User: The target is an excisionase from Leptotrichiaceae, possibly one domain of a longer protein, and the binder is a nanobody. Both are numbered straight along the chains shown.
Target: MKITLTVKEAAEFTKLGEQQIRVGLQRKILPFGIAIGKPSKTRKDFIVYRYHIPIKKVEDYMGIKYDDYLKNIV
Starting nanobody: QVQLVESGGGSVQAGGSLRLSCAASGSISSINAMGWFRQAPGKEREGVAALFPRFGITYYADSVKGRFTVSLDNAKNTVYLQMNSLKPEDTALYYCAARSRKGPGWNRADFYDYWGQGTQVTVSA

Computed backbone of the complex, before any changes:
Amino acid sequence: MKITLTVKEAAEFTKLGEQQIRVGLQRKILPFGIAIGKPSKTRKDFIVYRYHIPIKKVEDYMGIKYDDYLKNIV
Amino acid sequence: QVQLVESGGGSVQAGGSLRLSCAASGSISSINAMGWFRQAPGKEREGVAALFPRFGITYYADSVKGRFTVSLDNAKNTVYLQMNSLKPEDTALYYCAARSRKGPGWNRADFYDYWGQGTQVTVSA
Repeated sequence: MKITLTVKEAAEFTKLGEQQIRVGLQRKILPFGIAIGKPSKTRKDFIVYRYHIPIKKVEDYMGIKYDDYLKNIV
Repeated sequence: QVQLVESGGGSVQAGGSLRLSCAASGSISSINAMGWFRQAPGKEREGVAALFPRFGITYYADSVKGRFTVSLDNAKNTVYLQMNSLKPEDTALYYCAARSRKGPGWNRADFYDYWGQGTQVTVSA
């Protein structure tokens, strides 16, 4: 059972840009997920981000069920 | 700034049909959903149908599924509610509504930013 979306999947569903989602989650502007930052092991002063995007939170944001969206894309 | 103007209400006998229209004007590019709500005397306002134009997805209250159809004419910026097999229980003041913000549920009136003045539908037995 799918519980979360990748940034790419969320961008496709929401019709936002992938970078818009990454920045929006990092800055806590978007309400449907979190960005988890860790210092890079190989690049000084660089933060590597991972994203957690629950499908239910994206559905609440959109007002549309993800399954309904999937049935209507071609 | 979106303006909504409903039309097409009236009186009909049970089993009949009506088509409601809702012409939208103003900043309509910001609308993410349009829908129909209704309120009968002494009852709570309830969601009837909604359309999410960007996705082509529609939702309906269980009480109207198979009888009502919501549609959009993009050229006229007009949303329609085709009401078939009408019942006395469908008697109500029908409101067109539009929303430009995000939020849960298709039928939550508090997430609809723009409202028409309503059009009366009366279905006699």
Where do they meet?

Expert: Excisionases are small DNA-binding proteins that help cut mobile DNA out of a chromosome. The nanobody sits on a patch running from D60 to N72 of the target, with K15 beside it. Greasy M62, I64 and Y69 lie among charged K15, D60, K65 and D68. From the binder's second loop, F52 packs against G63 and I64, R54 against K15, F55 against K15, M62, I64 and Y69, and I57 against D68 and N72. Y59 hydrogen-bonds to D68 and to the backbone of K65. From its third loop, K102 lies on Y61, G103 pairs backbone to backbone with Y61 and G63, and P104 rests on D60. All of this is computed: nobody has made or tested any of these binders, so structures and effects on binding alike are predictions.

User: The starting design is the first template. Step 1 combines F52N, at the residue on G63 and I64, with P104F, at the one on D60. Is the pair predicted to be affinity-enhancing, affinity-reducing or neutral?

Expert: Affinity-reducing, by a large predicted margin, so the template stays. The model finds no reliable placement for either new side chain. Asparagine is polar where phenylalanine met greasy I64, which may contribute, but the two mutations can't be separated.

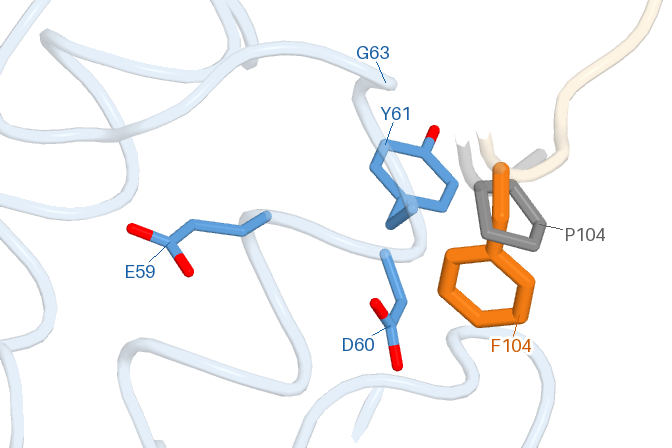
Close-up of P104F laid onto the earlier pose, with the old side chain gray, the new one orange and target residues E59, D60, Y61 and G63 blue. Here and below, any dashes link polar atoms that lie close in one sampled model; some don't hold up in repeat predictions, and the text doesn't count them.

User: Step 2 makes F55I, I57F and G105D together. F55 covers K15, M62, I64 and Y69, I57 touches D68 and N72, and G105 only grazes G63. How does this compare with the template in predicted binding?

Expert: It is predicted to bind much worse, and the template is kept. No dependable pose emerges. One possible reason is size: the swap puts a smaller side chain at 55 and a larger one at 57, disturbing the fit at both. G105D may also matter.

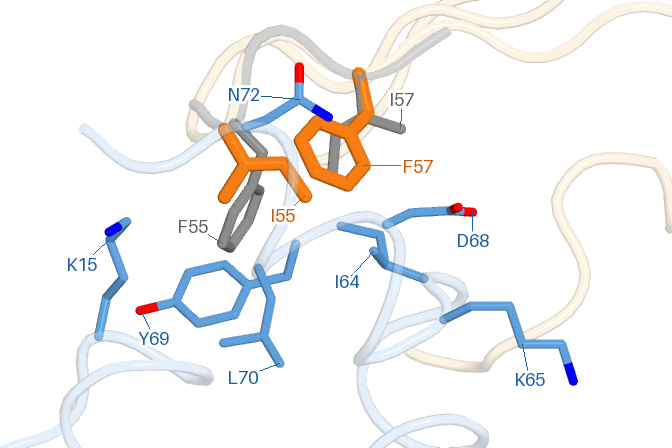
Close-up of F55I and I57F laid onto the earlier pose, with target residues K15, I64, K65, D68, Y69, L70 and N72.

User: Step 3 is F52L with P104G, at the same two positions as step 1. Are they tolerated without a predicted loss of affinity?

Expert: No, a large loss is predicted, and the template is unchanged. Again the model can't place the new residues with confidence. Leucine is greasy but lacks an aromatic ring, and glycine lacks proline's stiffness; either could be to blame.

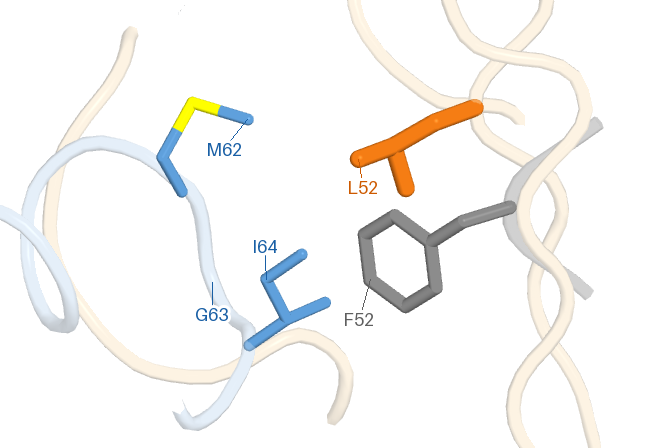
Close-up of F52L, with target residues M62, G63 and I64.

User: Step 4 is a single mutation, K102P. K102 packs on the target's Y61. Is the variant's predicted binding weaker than the template's, or stronger?

Expert: Stronger, by the prediction, so K102P enters the template. P102 still packs on Y61, so the contact list alone doesn't explain the predicted gain. Proline is stiffer than lysine, and a steadier loop is a plausible reason.

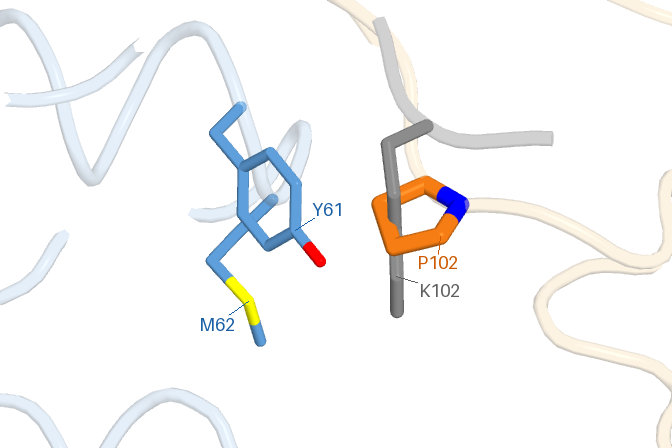
Close-up of K102P, with target residues Y61 and M62.

User: Step 5 brings Y59W, G103E and P104S. Y59 packs on I64 and D68 and hydrogen-bonds to D68 and the K65 backbone; G103 makes its backbone pairings with Y61 and G63; P104 now sits only lightly by D60 and G63. How do the predictions classify the set?

Expert: Affinity-reducing, with a large predicted drop; the template stands. None of the three gets a trustworthy position. Tryptophan lacks tyrosine's hydroxyl, so losing those polar contacts may be part of it, though the other two changes share the suspicion.

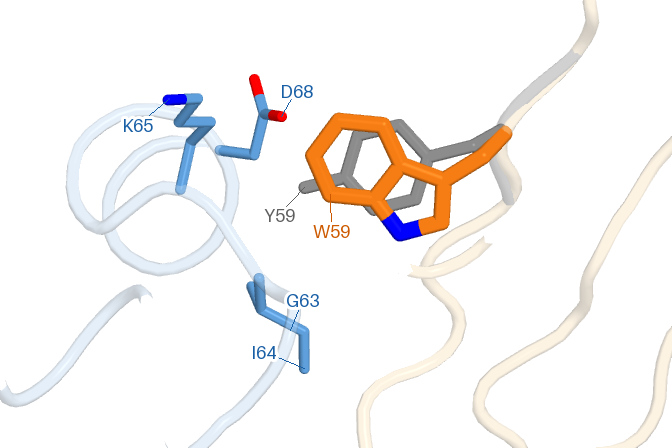
Close-up of Y59W laid onto the earlier pose, with target residues G63, I64, K65 and D68.

User: Step 6 is R54N plus G103E. R54 packs on K15, and G103 keeps its backbone bonds to Y61 and G63. How is the variant predicted to compare with the template?

Expert: It is expected to bind far worse, so neither mutation is kept. N54 only brushes K15, while E103 loses the backbone bonds and makes just slight contact from D60 to G63. Glutamate's negative charge near D60 is a likely handicap, but the step doesn't isolate it.

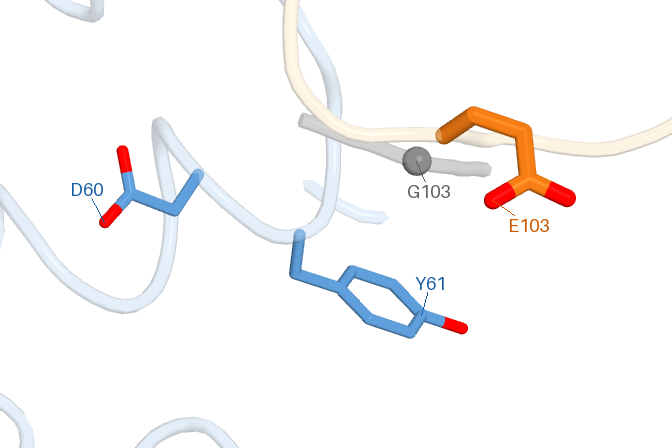
Close-up of G103E, with target residues D60 and Y61.

User: Step 7 is R54T with P102K, which puts the original lysine back on Y61. R54 still packs on K15. Is this predicted to be tolerated?

Expert: No, some affinity is lost in the prediction, and the template keeps R54 and P102. T54 reaches K15 only weakly, K102 packs on Y61 as P102 did, and F52 picks up packing on G63. The result agrees with step 4's preference for the stiffer proline, although R54T may share the cost.

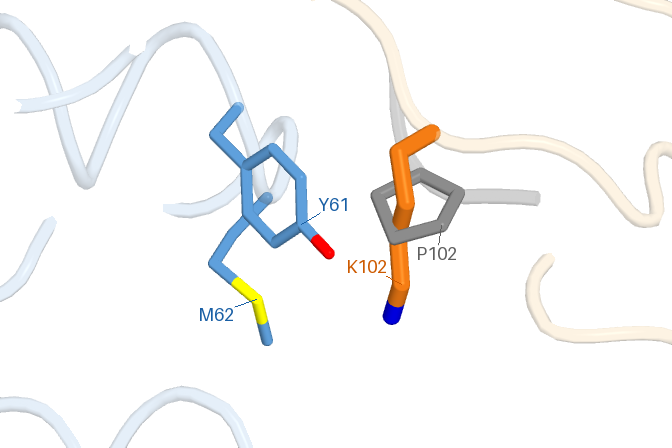
Close-up of P102K, with target residues Y61 and M62.

User: Step 8 changes the second loop three times: F52Y, G56E and I57L. F52 packs on I64, G56 lies near N72, and I57 touches D68, Y69 and N72. Is predicted binding weaker or stronger than the template's?

Expert: Weaker, most likely, and by a lot in the prediction; the template doesn't change. The model has no firm pose for the trio. Tyrosine adds a polar hydroxyl at 52 and glutamate adds bulk and charge at 56, so either may hurt, and I57L can't be cleared.

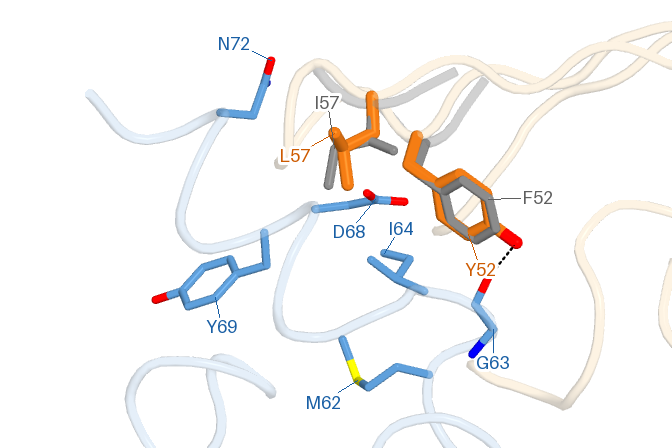
Close-up of I57L and F52Y, with target residues M62, G63, I64, D68, Y69 and N72.

User: Step 9 is N32Y, in the first loop, with N107D, in the third. Neither old residue has a steady contact with the target. Is the pair predicted to be enhancing, reducing or neutral?

Expert: Affinity-enhancing, as predicted, and both mutations join the template. Y32 now packs on M62 and its side chain hydrogen-bonds to that residue's backbone, while D107 still touches nothing steadily. G56 also gains a backbone hydrogen bond to N72, though F55 loses its packing on Y69. The new tyrosine contacts are the likelier source of the predicted gain, but N107D came along with them.

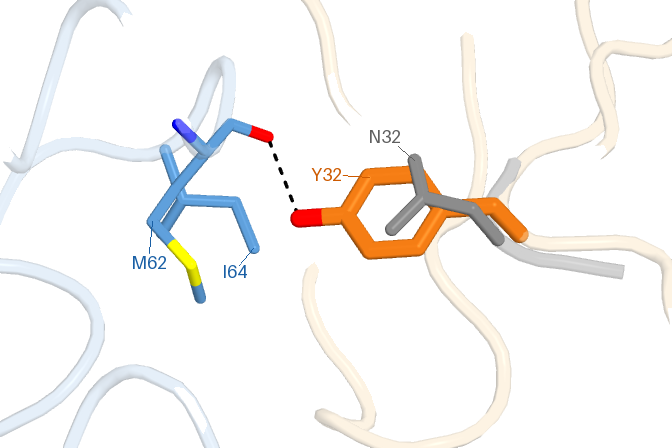
Close-up of N32Y, with target residues M62 and I64.

User: Step 10 combines R54Q, F55Y and I57H. R54 packs on K15; F55 packs on K15, M62 and I64, with a backbone bond to N72; I57 packs on I64, D68 and Y69. How is it predicted to compare with the template?

Expert: Much worse binding is predicted, so all three are dropped. No confident arrangement comes out. Histidine is more polar than isoleucine, which may suit the contacts with I64 and Y69 poorly, but the step can't say which mutation does the damage.

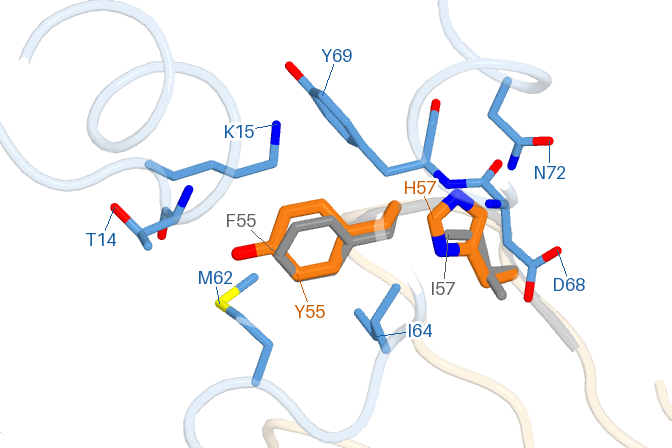
Close-up of F55Y and I57H laid onto the earlier pose, with target residues T14, K15, M62, I64, D68, Y69 and N72.

User: Step 11 is Y32V, F55L and Y59F. Y32 holds M62, F55 covers K15, M62 and I64, and Y59 bonds to D68 and the K65 backbone. Are these predicted to be tolerated?

Expert: No, affinity is predicted to fall sharply, and the template is retained. The new side chains have no settled pose. Y32V and Y59F each remove a hydroxyl that hydrogen-bonds to the target, a reasonable though unisolated explanation.

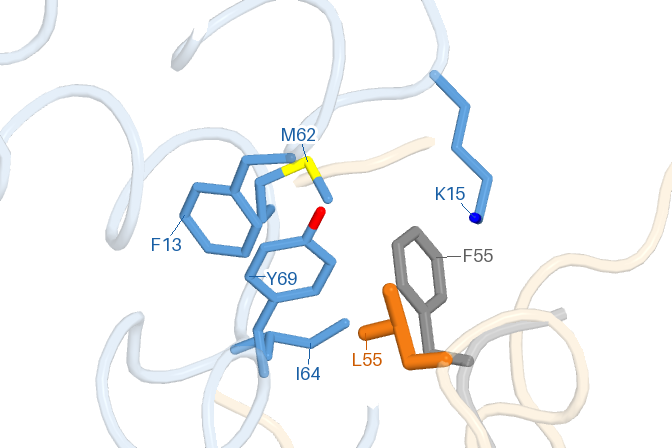
Close-up of F55L laid onto the earlier pose, with target residues F13, K15, M62, I64 and Y69.

User: Step 12 is M34Y alone, at a first-loop residue with no steady target contact. Is predicted binding weaker or stronger?

Expert: Probably neither; the prediction is roughly equal, and the template keeps M34. Y34 makes no steady contact either, which fits the lack of effect.

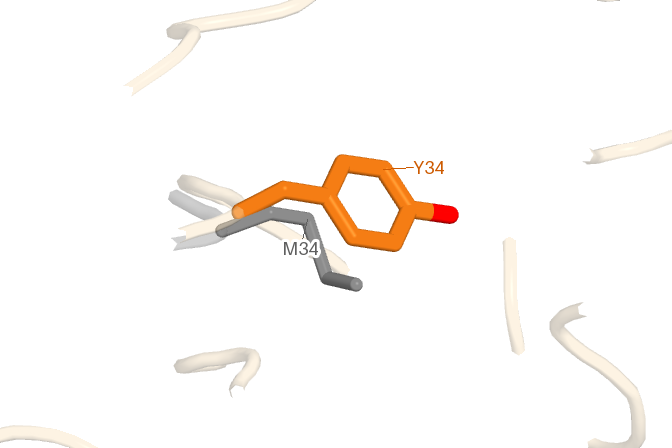
Close-up of M34Y, where no target residue is close enough to be drawn.

User: Step 13 is F55D with Y59R. F55 lies on K15, M62 and I64, and Y59 has its bonds to D68 and K65. How do the predictions classify it?

Expert: Affinity-reducing, again by a large predicted margin, with no change to the template. Neither residue can be placed reliably. Aspartate puts a charge where a greasy ring met M62 and I64, and arginine lacks tyrosine's hydroxyl; both may count.

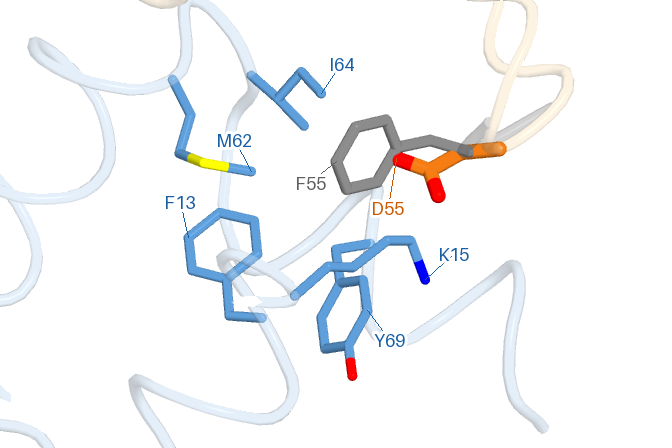
Close-up of F55D laid onto the earlier pose, with target residues F13, K15, M62, I64 and Y69.

User: Step 14 is R54G with D110E. R54 packs on K15, while D110 has no steady contact. How is the pair predicted to compare with the template?

Expert: It is predicted to bind comparably, and the template stays as it was. G54 hardly meets K15, and E110 remains without a steady contact. Arginine and K15 are both positively charged, so giving up that packing may cost little.

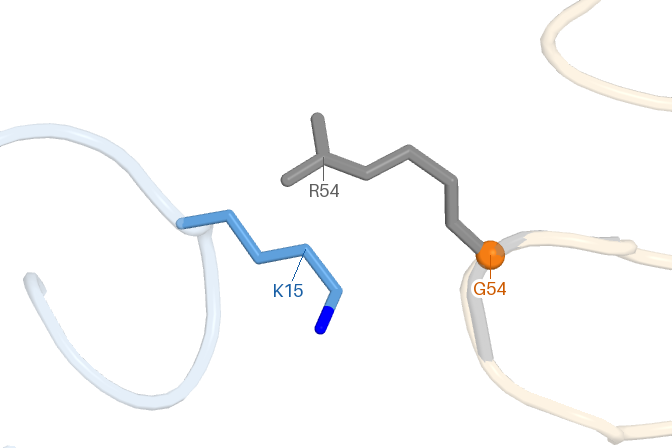
Close-up of R54G, with target residue K15.

User: Step 15 is G56N with P104N. G56 has its backbone bond to N72, and P104 packs on D60. Is that predicted to be tolerated?

Expert: No, the prediction is a loss of affinity, and the template is kept. Yet N56 retains the bond to N72, and N104 both packs on D60 and gains a backbone pairing with it. The contacts don't explain the loss; missing proline stiffness at 104 is one possibility.

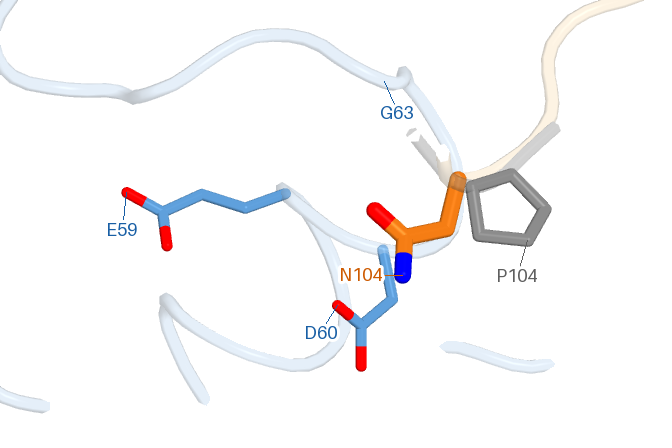
Close-up of P104N, with target residues E59, D60 and G63.

User: Step 16 is F52I, F55I and Y59R. F52 packs on G63 and I64, F55 on K15, M62 and I64, and Y59 on I64 and D68 with its two hydrogen bonds. Is predicted binding weaker or stronger?

Expert: Weaker, most likely, and far weaker in the prediction, so the template holds. The model offers no credible pose. Two aromatic rings and the tyrosine hydroxyl disappear together, which could explain the drop without showing which matters most.

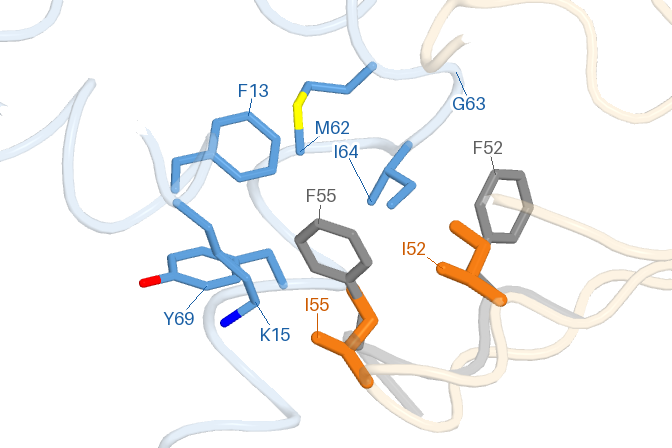
Close-up of F55I and F52I laid onto the earlier pose, with target residues F13, K15, M62, G63, I64 and Y69.

User: Step 17 is P104H on its own, at the residue packing on D60. Is it predicted to be enhancing, reducing or neutral?

Expert: Affinity-reducing, with a large predicted effect, and here a single mutation is responsible. The template keeps P104. H104 gains a backbone pairing with D60 but loses the packing. Nearby, F55 regains Y69, while G56 loses its bond to N72 and I57 its packing on Y69. The loss of proline's stiffness may unsettle the loop.

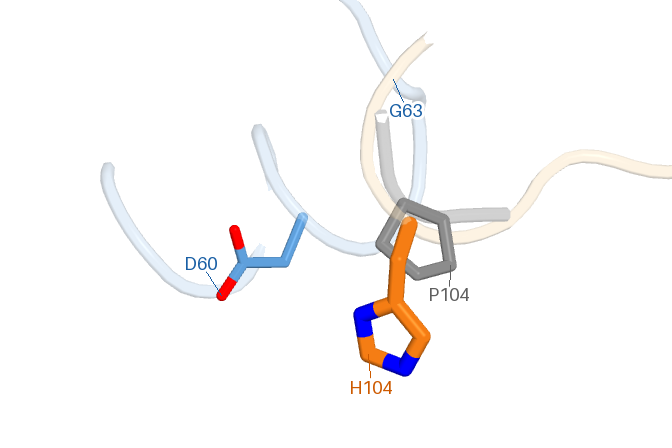
Close-up of P104H, with target residues D60 and G63.

User: Step 18 is F52I, F55Y and P102F. F52 packs on G63 and I64, F55 on K15, M62 and I64, and P102 on Y61. How is it predicted to compare with the template?

Expert: Far worse in the predictions, so nothing is adopted. None of the new residues is placed with confidence. F52I gives up an aromatic ring and P102F a stiff proline, so the result says little about F55Y itself.

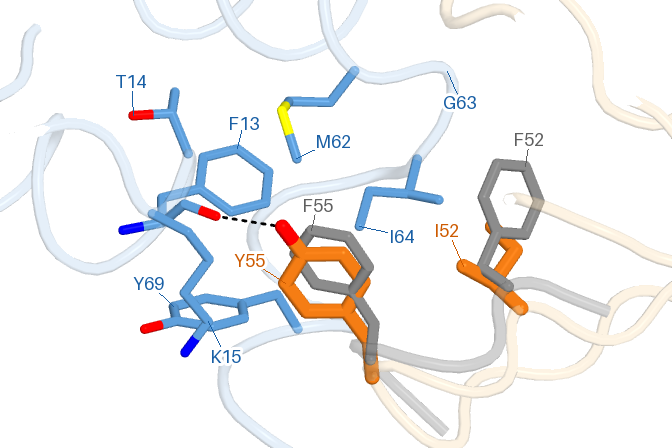
Close-up of F55Y and F52I, with target residues F13, T14, K15, M62, G63, I64 and Y69.

User: Step 19 is M34Y, R54G and F55Y. M34 has no steady contact, R54 packs on K15, and F55 packs on K15, M62 and I64 with its backbone bond to N72. Is the set tolerated without a predicted loss?

Expert: Yes, and predicted affinity even improves, so all three enter the template. Y55 keeps the earlier contacts, adds packing on F13 and Y69, and hydrogen-bonds through its side chain to the F13 backbone. Y34 still touches nothing steadily, and G54 barely meets K15. M34Y alone was predicted neutral, as was R54G beside D110E, so F55Y is the likeliest source, its hydroxyl adding a polar contact while the ring stays. A joint effect remains possible.

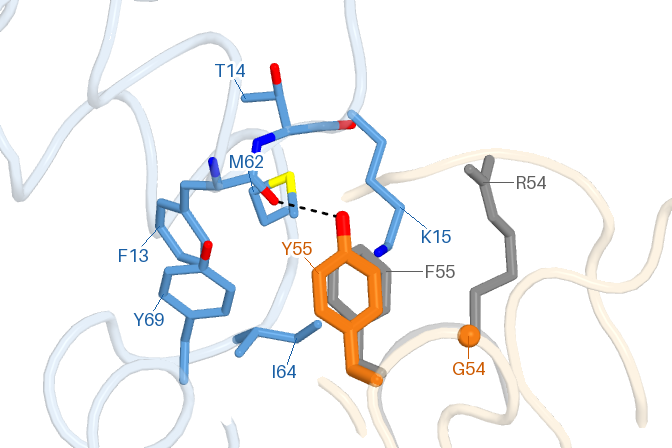
Close-up of F55Y and R54G, with target residues F13, T14, K15, M62, I64 and Y69.

User: Which design is the overall best, then?

Expert: The template after step 19, carrying N32Y, M34Y, R54G, F55Y, K102P and N107D. It is predicted to bind far better than the starting design, with a confidently modelled interface.
Final nanobody: QVQLVESGGGSVQAGGSLRLSCAASGSISSIYAYGWFRQAPGKEREGVAALFPGYGITYYADSVKGRFTVSLDNAKNTVYLQMNSLKPEDTALYYCAARSRPGPGWDRADFYDYWGQGTQVTVSA

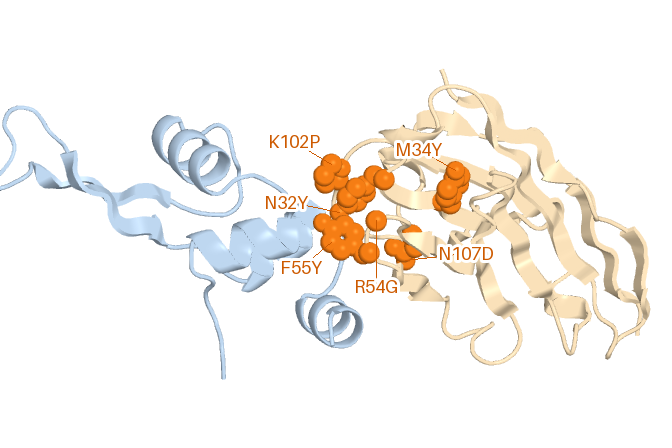
The whole final complex, with the target pale blue, the binder pale orange and the side chains that differ from the start shown as orange spheres.

User: What does this target want from a binder?

Expert: The predictions favor aromatic side chains over the greasy patch, some with a hydroxyl to reach polar groups at its edge. At 55, tyrosine looks best, spanning F13, K15, M62, I64 and Y69; isoleucine, leucine and aspartate appear only in losing combinations, but so does tyrosine itself in two. At 32, tyrosine suits M62, though it arrived with N107D. At 59, keep tyrosine for D68 and K65: tryptophan, phenylalanine and arginine all coincide with large predicted losses, always in company.

At 52, phenylalanine against I64 is the safe choice, since asparagine, leucine, tyrosine and isoleucine all sit in failed sets. Isoleucine at 57 has the same kind of support against phenylalanine, leucine and histidine.

In the third loop, proline at 102 is favored over lysine on Y61. Proline at 104 is favored more firmly: histidine alone is costly in the predictions, and every other replacement falls in a losing set. Glycine at 103 keeps its backbone pairing with Y61 and G63, and glutamate there is best avoided. Glycine at 56 also seems prudent, though neither asparagine nor glutamate was tried there alone.

Position 54 looks forgiving of glycine, since its packing on K15 appears expendable; asparagine, threonine and glutamine there were seen only in losing sets. M34Y makes no predicted difference by itself. The broad advice the predictions favor is to protect the aromatic contacts, the tyrosine hydroxyls and the two third-loop prolines, and to be wary of placing charge or extra bulk where the loops meet the target closely.